User: My target is a HIRAN domain-containing protein from Chromatiaceae: MSHPQRPAASVHEPCLDEAIIGRHLVIQRSRLAGFRHHEAPALLPALRAGSHLTLTAERDNPHDDDAVAIHWQGHMLGYLPRGENLVVARLLARQRRLSARIRRLVPDAEHNQRLQIEVLMH

My starting binder is this nanobody: QVQLQESGGGLEQAGDSLRLSCAASGLTNIFGITGWFRQAPGKEREFVAYISWIGGRTYYTNSVKGRFTISRDNAKNTVYLQMNSLKPEDTAVYYCARTDYYTTDFSEEEVDYWGQGTQVTVSS

Predicted starting complex, target first:
Amino acid sequence: MSHPQRPAASVHEPCLDEAIIGRHLVIQRSRLAGFRHHEAPALLPALRAGSHLTLTAERDNPHDDDAVAIHWQGHMLGYLPRGENLVVARLLARQRRLSARIRRLVPDAEHNQRLQIEVLMH
Amino acid sequence: QVQLQESGGGLEQAGDSLRLSCAASGLTNIFGITGWFRQAPGKEREFVAYISWIGGRTYYTNSVKGRFTISRDNAKNTVYLQMNSLKPEDTAVYYCARTDYYTTDFSEEEVDYWGQGTQVTVSS
């Protein structure tokens, strides 16, 4: 007995994140804070320009009410820098759809200069 | 397309004041930074000041702190540079500059749009 279904492999299947990214505006470019204190140094060889990142508002963070955490594939990479996180934190609080990606990697730089990200608004 | 138009340049005496304006047209978003660079004769262009559209964050190069004030009028899409206590070393062509995104690294490399420049000359 066959199960007719749409051929999954015959159509270009853009990731939902890719479709969202395709209709967006770059609103901010920032270096990553806290790089050396999380998983990012071990992950650096797998990171590339264009790698997709997620943004999480940490409004309960005891050190910064506006903290925005940055993850890659579920791994904590660091935060948007204090002093650069307010706009993104407020947009996330208003439930605006935001995403992020790696814009530039400089592996030999000082920790706070190794990774530049950009934030996109949809 | 974004266009930046400077105005307000001129000849002043040391110790006097001058206000530059940068009117923007064609803006497509509100997240950018607008600021000023200047180029003195025989020197490379240098950063002077910027202001962010959201939040109004300002930053000044050390040589103008306390003398220059950058401000904006969102309704007119215009940024101002109030230059007080002018010195002969402030003599330069002043360029308005803008990015379409927020950044604290406002360098020539990051600038998306430049104005044509306006001459400021300060005599002793």
């Amino acid at each position: 007995m066959s199960h007719p279904q749409r051929p999954a492999a015959s159509v270009h299947e853009p990731c939902l994140d890719e479709a969202i990214i395709g209709r967006h505006l770059v609103i901010q470019r920032s270096r990553l804070a806290g790089f050396r204190h999380h998983e990012a140094p071990a992950l650096l060889p797998a990171l590339r320009a264009g790698s997709h990142l997620t943004l999480t508002a940490e409004r309960d963070n005891p050190h910064d009410d506006d903290a925005v955490a940055i993850h890659w594939q579920g791994h904590m990479l660091g935060y948007l820098p204090r002093g650069e996180n307010l706009v993104v934190a407020r947009l996330l609080a208003r439930q605006r759809r935001l995403s992020a990606r790696i814009r530039r990697l400089v592996p030999d730089a000082e920790h706070n200069q190794r990774l530049q990200i950009e934030v996109l608004m949809h | 397309q974004v266009q930046l138009q400077e105005s307000g340049g001129g000849l002043e005496q040391a110790g006097d004041s001058l206000r530059l304006s940068c009117a923007a047209s064609g803006l497509t978003n509100i997240f950018g930074i607008t600021g000023w660079f200047r180029q003195a004769p025989g020197k490379e262009r240098e950063f002077v000041a910027y202001i962010s559209w959201i939040g109004g964050r300002t930053y000044y190069t050390n040589s103008v702190k306390g003398r220059f004030t950058i401000s904006r009028d969102n309704a007119k899409n215009t940024v101002y540079l109030q230059m007080n206590s002018l010195k002969p070393e402030d003599t330069a062509v002043y360029y308005c500059a803008r990015t379409d995104y927020y950044t604290t690294d406002f360098s020539e490399e990051e600038v998306d749009y430049w104005g044509q420049g306006t001459q400021v000359t300060v005599s002793s």

How does it sit on the target?

Reply: Every structure and outcome here comes from computation, with no laboratory measurement behind it. Numbering is sequential along each chain, not an antibody scheme.

CDR3 lies along a target strand. Binder Y102 forms backbone-to-backbone hydrogen bonds with target I27 and R29 and rests against Q28 and E84. Binder Y101 covers target V26, I27 and R29 and hydrogen-bonds to R29. Binder T104 hydrogen-bonds to target E84, while binder D105 and E109 form salt bridges with target R31 and R104, respectively.

In CDR1, N29 leans on target L25, and F31 nestles among target L25, I27, V87 and M121. In CDR2, R57 hydrogen-bonds to the backbone of target G83. This design is our first reference, and any candidate that improves on the reference replaces it.

User: Would swapping the reference for the R57G and T103P candidate improve our hit?

Reply: No, a large setback is predicted. Binder R57 reaches the target's G83 loop and T103 grazes target R29, but the candidate has no reliable placement. Glycine removes the arginine side chain, and proline may distort the backbone beside the strand pairing. Either could be responsible.

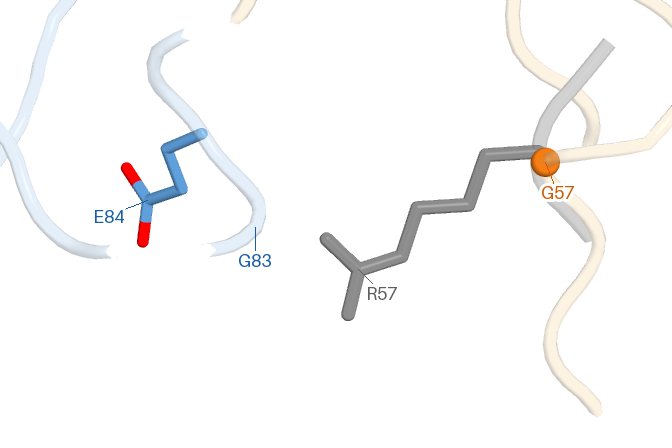
R57G overlaid on the reference pose near target G83 and E84, with the old side chain gray, the new residue orange and target residues blue. The close-ups each come from a single predicted structure, whose polar contacts are dashed; a bond that most other predictions lack is treated as absent in the text.

User: What does T103D do to the strength of the complex?

Reply: It greatly weakens the modelled complex, leaving no convincing bound arrangement. An acid near target R29 might look attractive, but the original threonine only brushes that residue, and so faint a contact doesn't explain the loss.

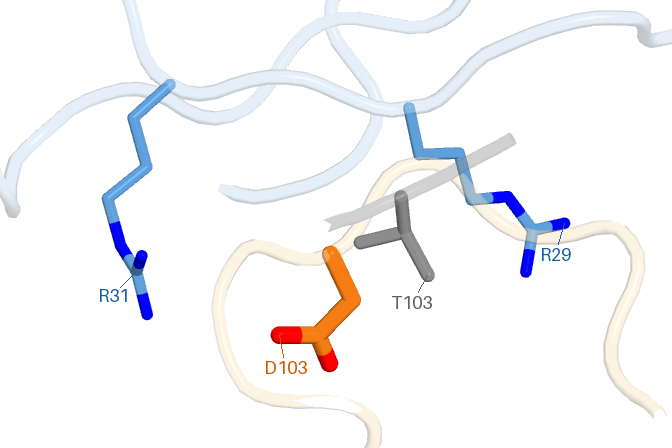
T103D overlaid on the reference pose, with target R29 and R31.

User: Classify I54V with D105G as affinity-enhancing, affinity-reducing or neutral.

Reply: Strongly affinity-reducing, by prediction. Binder I54 skims target V87, whereas D105 pairs with target R31. The candidate finds no dependable pose. Losing the salt bridge and loosening CDR3 with glycine seems the likelier cause, though the mutations aren't separated.

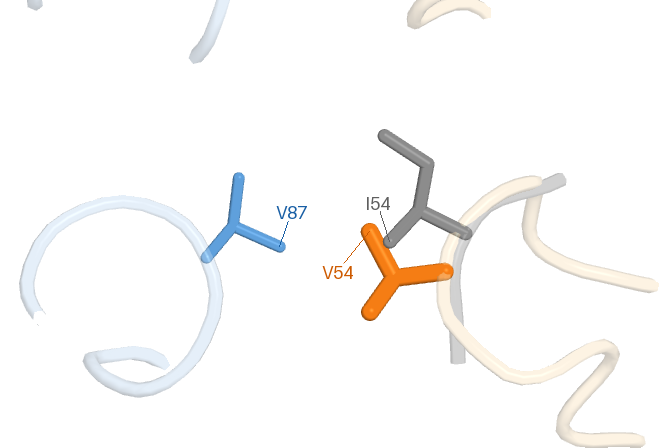
I54V beside target V87.

User: Would W53I with R57I compromise the binder's hold?

Reply: Unlikely; the predicted hold is about the same, so the reference stays. Neither tryptophan nor isoleucine at binder position 53 makes lasting target contact. I57 gives up the hydrogen bond to target G83, which suggests this CDR2 contact is dispensable.

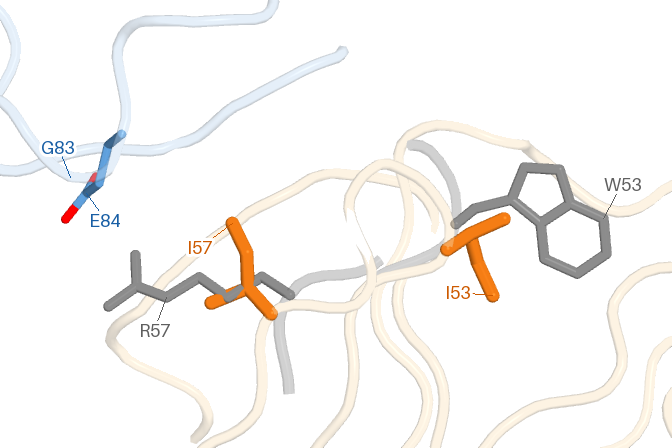
R57I and W53I, with target G83 and E84.

User: Does Y101W with T104F weaken the interaction?

Reply: Yes, the computed interaction is far weaker. Binder Y101 fits against the target strand and T104 bonds to target E84, while the candidate can't be placed with confidence. Both replacements are bulkier and lack the original hydroxyls, so crowding or lost hydrogen bonds could contribute.

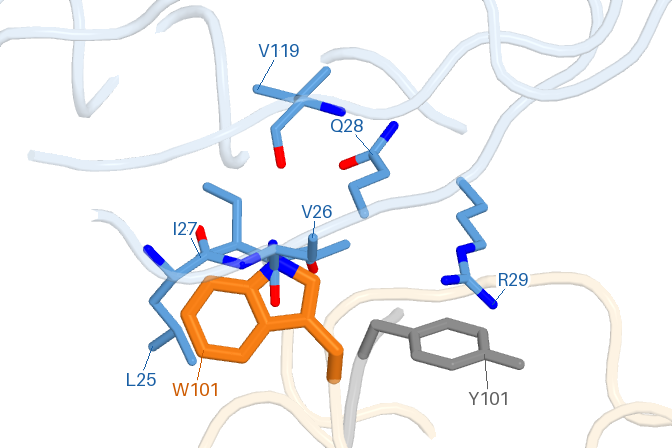
Y101W overlaid on the reference pose, with target L25 through R29 and V119.

User: Tell me whether F31W with Y102R affects binding.

Reply: It seems to: predicted binding falls sharply, and no trustworthy pose emerges. Tryptophan may be too large for the hydrophobic patch binder F31 occupies. Arginine could in principle pair with target E84, but it sacrifices the ring that lies against Q28 and E84. Neither mutation can be blamed alone.

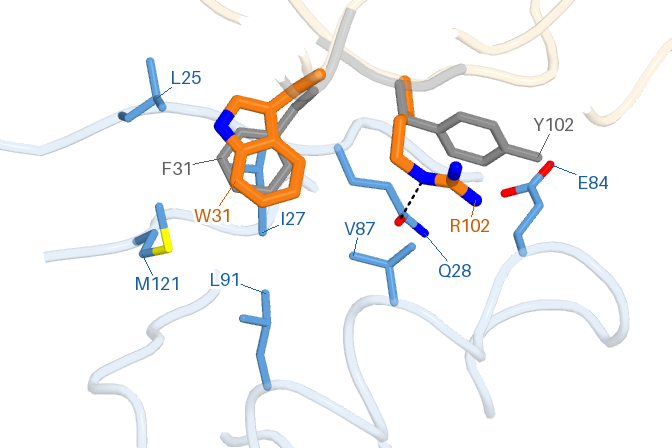
Y102R and F31W, with target L25, I27, Q28, E84, V87, L91 and M121.

User: Would the F31K and Y101H candidate make a better hit than the reference?

Reply: No, it is a major predicted setback, with no settled binding mode. Lysine brings a charge to where binder F31 meets the nonpolar target L25, I27, V87 and M121. Histidine offers the target strand a smaller, more polar ring than Y101. Both plausibly erode hydrophobic packing.

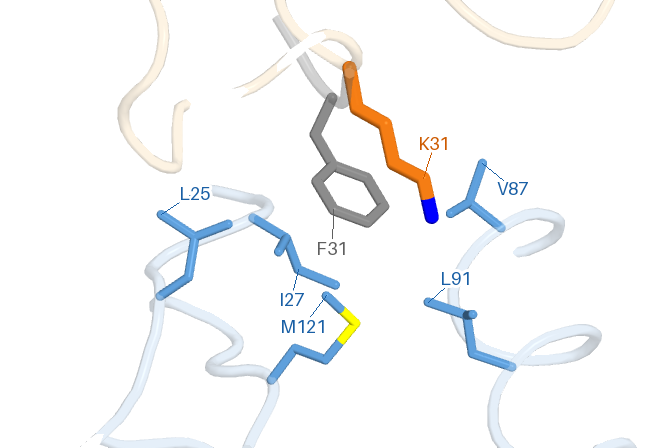
F31K overlaid on the reference pose, with target L25, I27, V87, L91 and M121.

User: How does Y102F change the strength of the complex?

Reply: It strengthens the modelled complex and becomes the reference. Binder F102 keeps tyrosine's backbone bonds to target I27 and R29 and its packing against Q28 and E84. Elsewhere, binder E110 gains a salt bridge with target R104. The hydroxyl appears unnecessary, and removing it may let CDR3 settle more favorably.

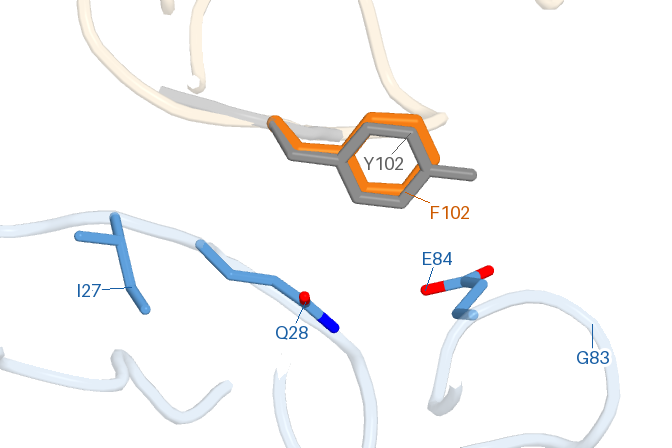
Y102F, with target I27, Q28, G83 and E84.

User: How would you classify the effect of W53R with Y101F on affinity?

Reply: Affinity-enhancing in the prediction, so both mutations join Y102F in the reference. Binder F101 still covers target V26, I27 and R29 but drops the hydrogen bond to R29, suggesting the ring matters more than the hydroxyl. Binder position 53 has no consistent target contact before or after, although its contribution can't be excluded.

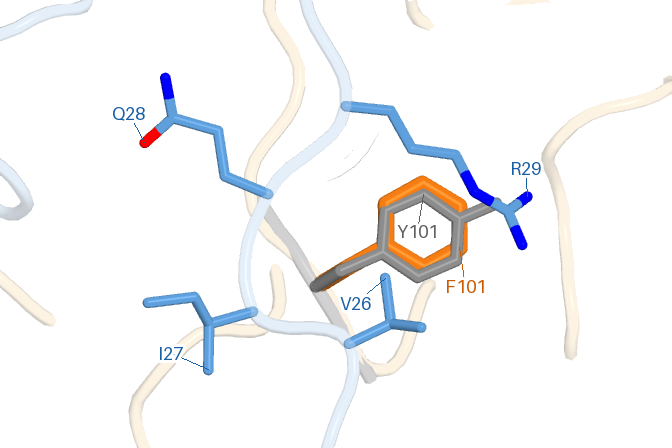
Y101F, with target V26, I27, Q28 and R29.

User: Is I33V with V111I likely to compromise the hold?

Reply: Unlikely; the hold is expected to tighten, and both mutations carry forward. Neither binder position, 33 in CDR1 or 111 in CDR3, steadily touches the target in either form. A hydrogen bond that the current reference makes from binder T103 to the target R29 backbone even disappears. The contacts don't explain this gain; altered packing within the nanobody is one possibility.

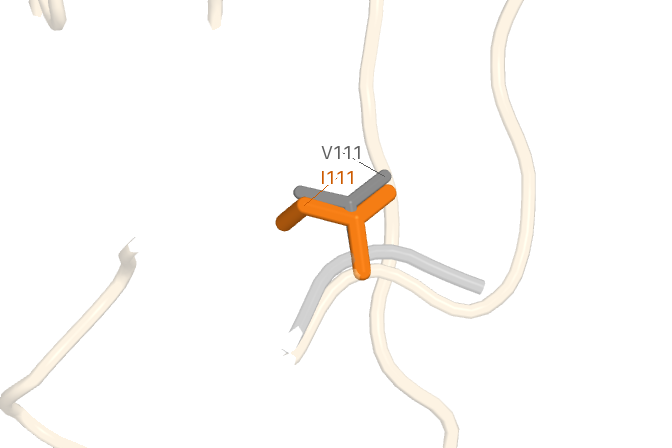
V111I, with no target residue close enough to be drawn.

User: Does the reversion F102Y weaken the interaction?

Reply: Yes, it weakens the predicted interaction, so F102 stays. Tyrosine preserves the backbone pairing with target I27 and R29 and the contact with Q28, but no longer rests against E84. This supports the idea that the hydroxyl fits poorly beside that target loop.

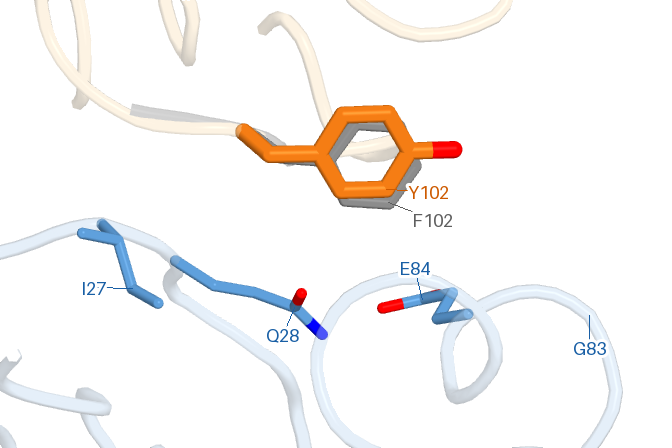
F102Y, with target I27, Q28, G83 and E84.

User: Tell me whether F101Y with F102I changes how the nanobody binds.

Reply: It seems to: computed binding is much weaker. Binder Y101 regains its hydrogen bond to target R29, and I102 keeps the contacts of F102 while adding target V87. However, the pose shifts, with binder T103 bonding to the target R29 backbone and T104 losing its bond to target E84. Branched isoleucine may seat the loop less well than a flat ring, though its effect isn't isolated. Added contacts need not mean a better fit.

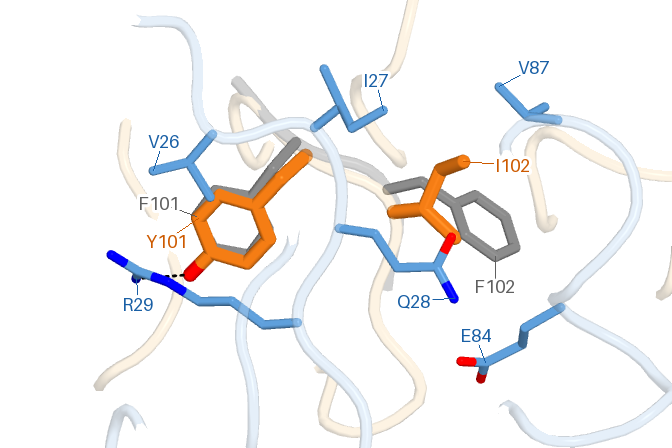
F102I and F101Y, with target V26 through R29, E84 and V87.

User: Would replacing the reference with the R57Y and F101E candidate improve our hit?

Reply: No, the prediction is a severe setback, without a credible pose. Binder R57's bond to target G83 looks dispensable from the earlier candidate, so suspicion leans toward F101E. Despite target R29 nearby, glutamate is probably a poor substitute for a ring over V26 and I27. The new tyrosine could also interfere.

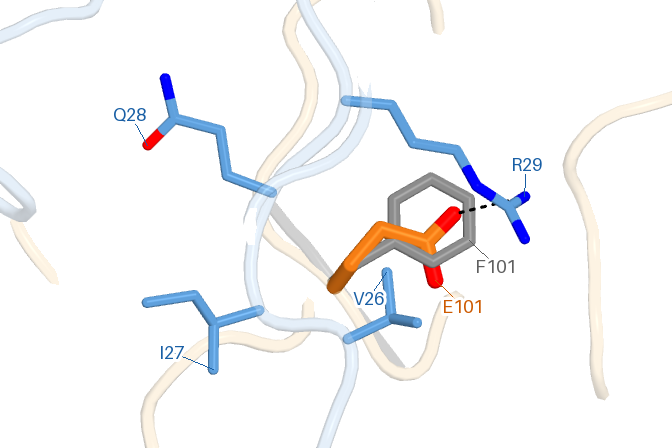
F101E, with target V26, I27, Q28 and R29.

User: What does T103Y do to the complex's strength?

Reply: It reduces the predicted strength drastically, and the binder's placement becomes uncertain. Binder T103 hardly meets target R29, yet aspartate and tyrosine each fare badly alone, as does proline in a pair. Small, beta-branched threonine may support the shape of CDR3 in a way its contacts don't reveal.

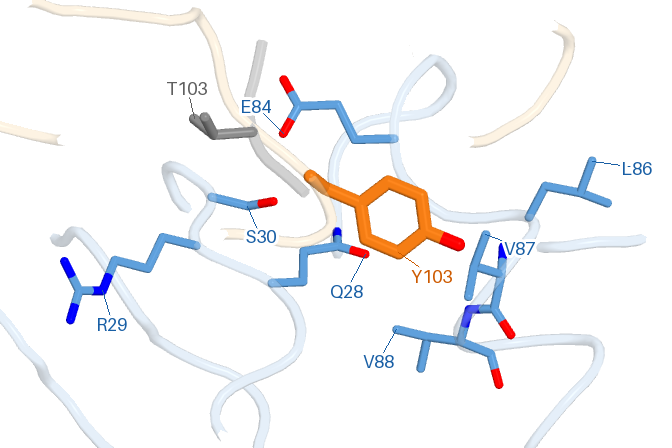
T103Y overlaid on the reference pose, with target Q28 through S30, E84 and L86 through V88.

User: Is N29S with F101L affinity-enhancing, affinity-reducing or neutral?

Reply: Markedly affinity-reducing, as modelled, with no well-defined pose. Binder N29 only grazes target L25 in this reference, while F101 lies across target V26, I27 and R29. Leucine may lack the broad face that surface needs, though serine could share the blame.

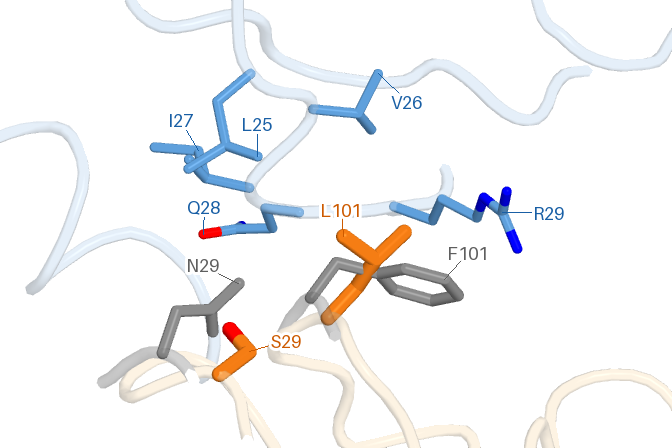
F101L and N29S, with target L25 through R29.

User: Would G55T with T104A loosen the binder's hold?

Reply: Unlikely; the expected hold is about the same, and neither mutation is kept. In CDR2, T55 just reaches target V87, where glycine makes no stable contact. Binder A104 still rests on target E84 but loses threonine's hydrogen bond, and the bridge from binder E110 to target R104 also goes. Those bonds may be modest contributors, or T55 may offset their loss.

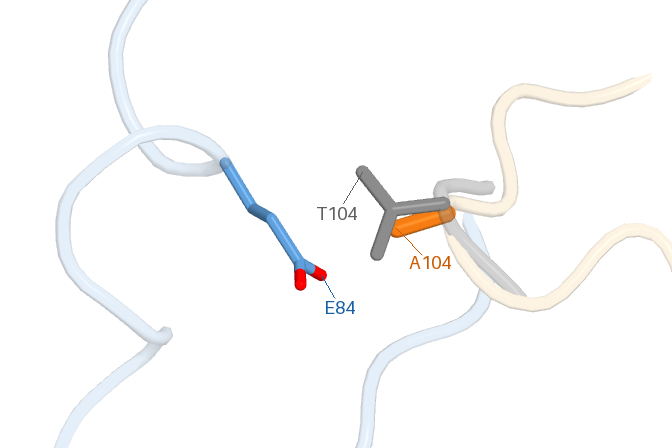
T104A beside target E84.

User: Does D105L with E110L weaken the interaction?

Reply: Yes, the predicted interaction is far weaker, and no reliable pose remains. In the reference, binder D105 pairs with target R31, while E110 forms salt bridges with target R29, R103 and R104 and hydrogen-bonds to Q116. Leucines can supply none of this, so lost charge complementarity is the likely cause, with each mutation's share unknown.

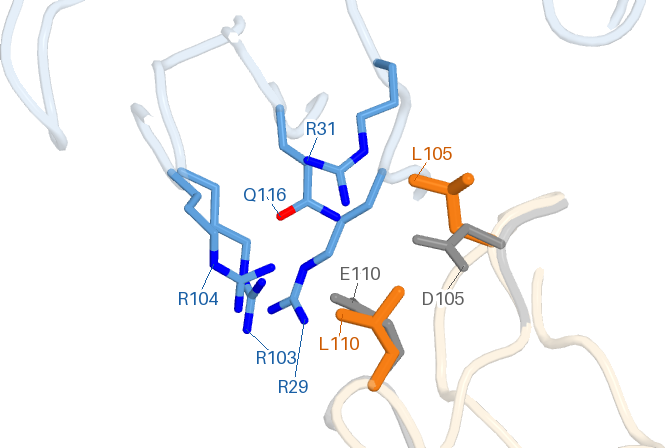
E110L and D105L overlaid on the reference pose, with target R29, R31, R103, R104 and Q116.

User: Which design comes out best overall?

Reply: The one carrying I33V, W53R, Y101F, Y102F and V111I, which has a confidently modelled interface and is predicted to bind far better than the start: QVQLQESGGGLEQAGDSLRLSCAASGLTNIFGVTGWFRQAPGKEREFVAYISRIGGRTYYTNSVKGRFTISRDNAKNTVYLQMNSLKPEDTAVYYCARTDFFTTDFSEEEIDYWGQGTQVTVSS

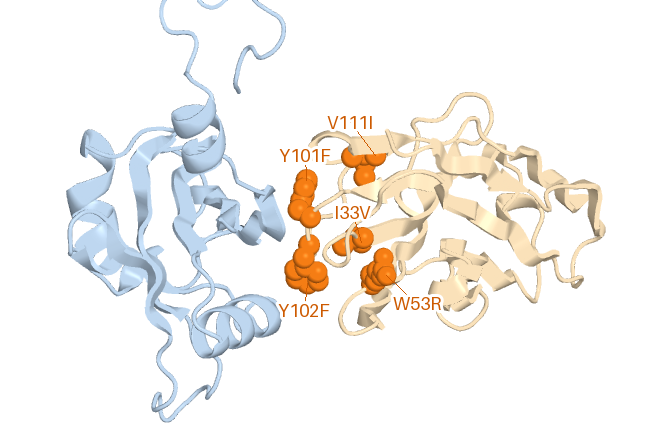
The whole final complex, with the target pale blue, the binder pale orange and side chains that differ from the start as orange spheres.

User: What does this target want from a binder?

Reply: The predictions favor a CDR3 that pairs its backbone with target I27 and R29 and presents phenylalanines at 101 and 102. The preference over tyrosine is shown directly at 102, while the evidence at 101 comes from paired mutations. They also favor keeping binder F31 in the hydrophobic patch formed by target strand residues L25, I27 and M121 and helix residues V87 and L91, with binder I54 against V87. Acidic side chains at binder 105 and 110 complement the target's arginines.

Binder 103 is best left as threonine, whereas the hydrogen bonds from R57 and T104 look negotiable. Binder V33, R53 and I111 accompany predicted gains without steady target contact.

The predictions argue against replacing T103 or restoring the hydroxyl at 102. With the caution due to paired mutations, they also disfavor charge or extra bulk at 31 and 101, nonaromatic residues at 101 and 102, a large ring at 104, and stripping the acids that face the target's arginines.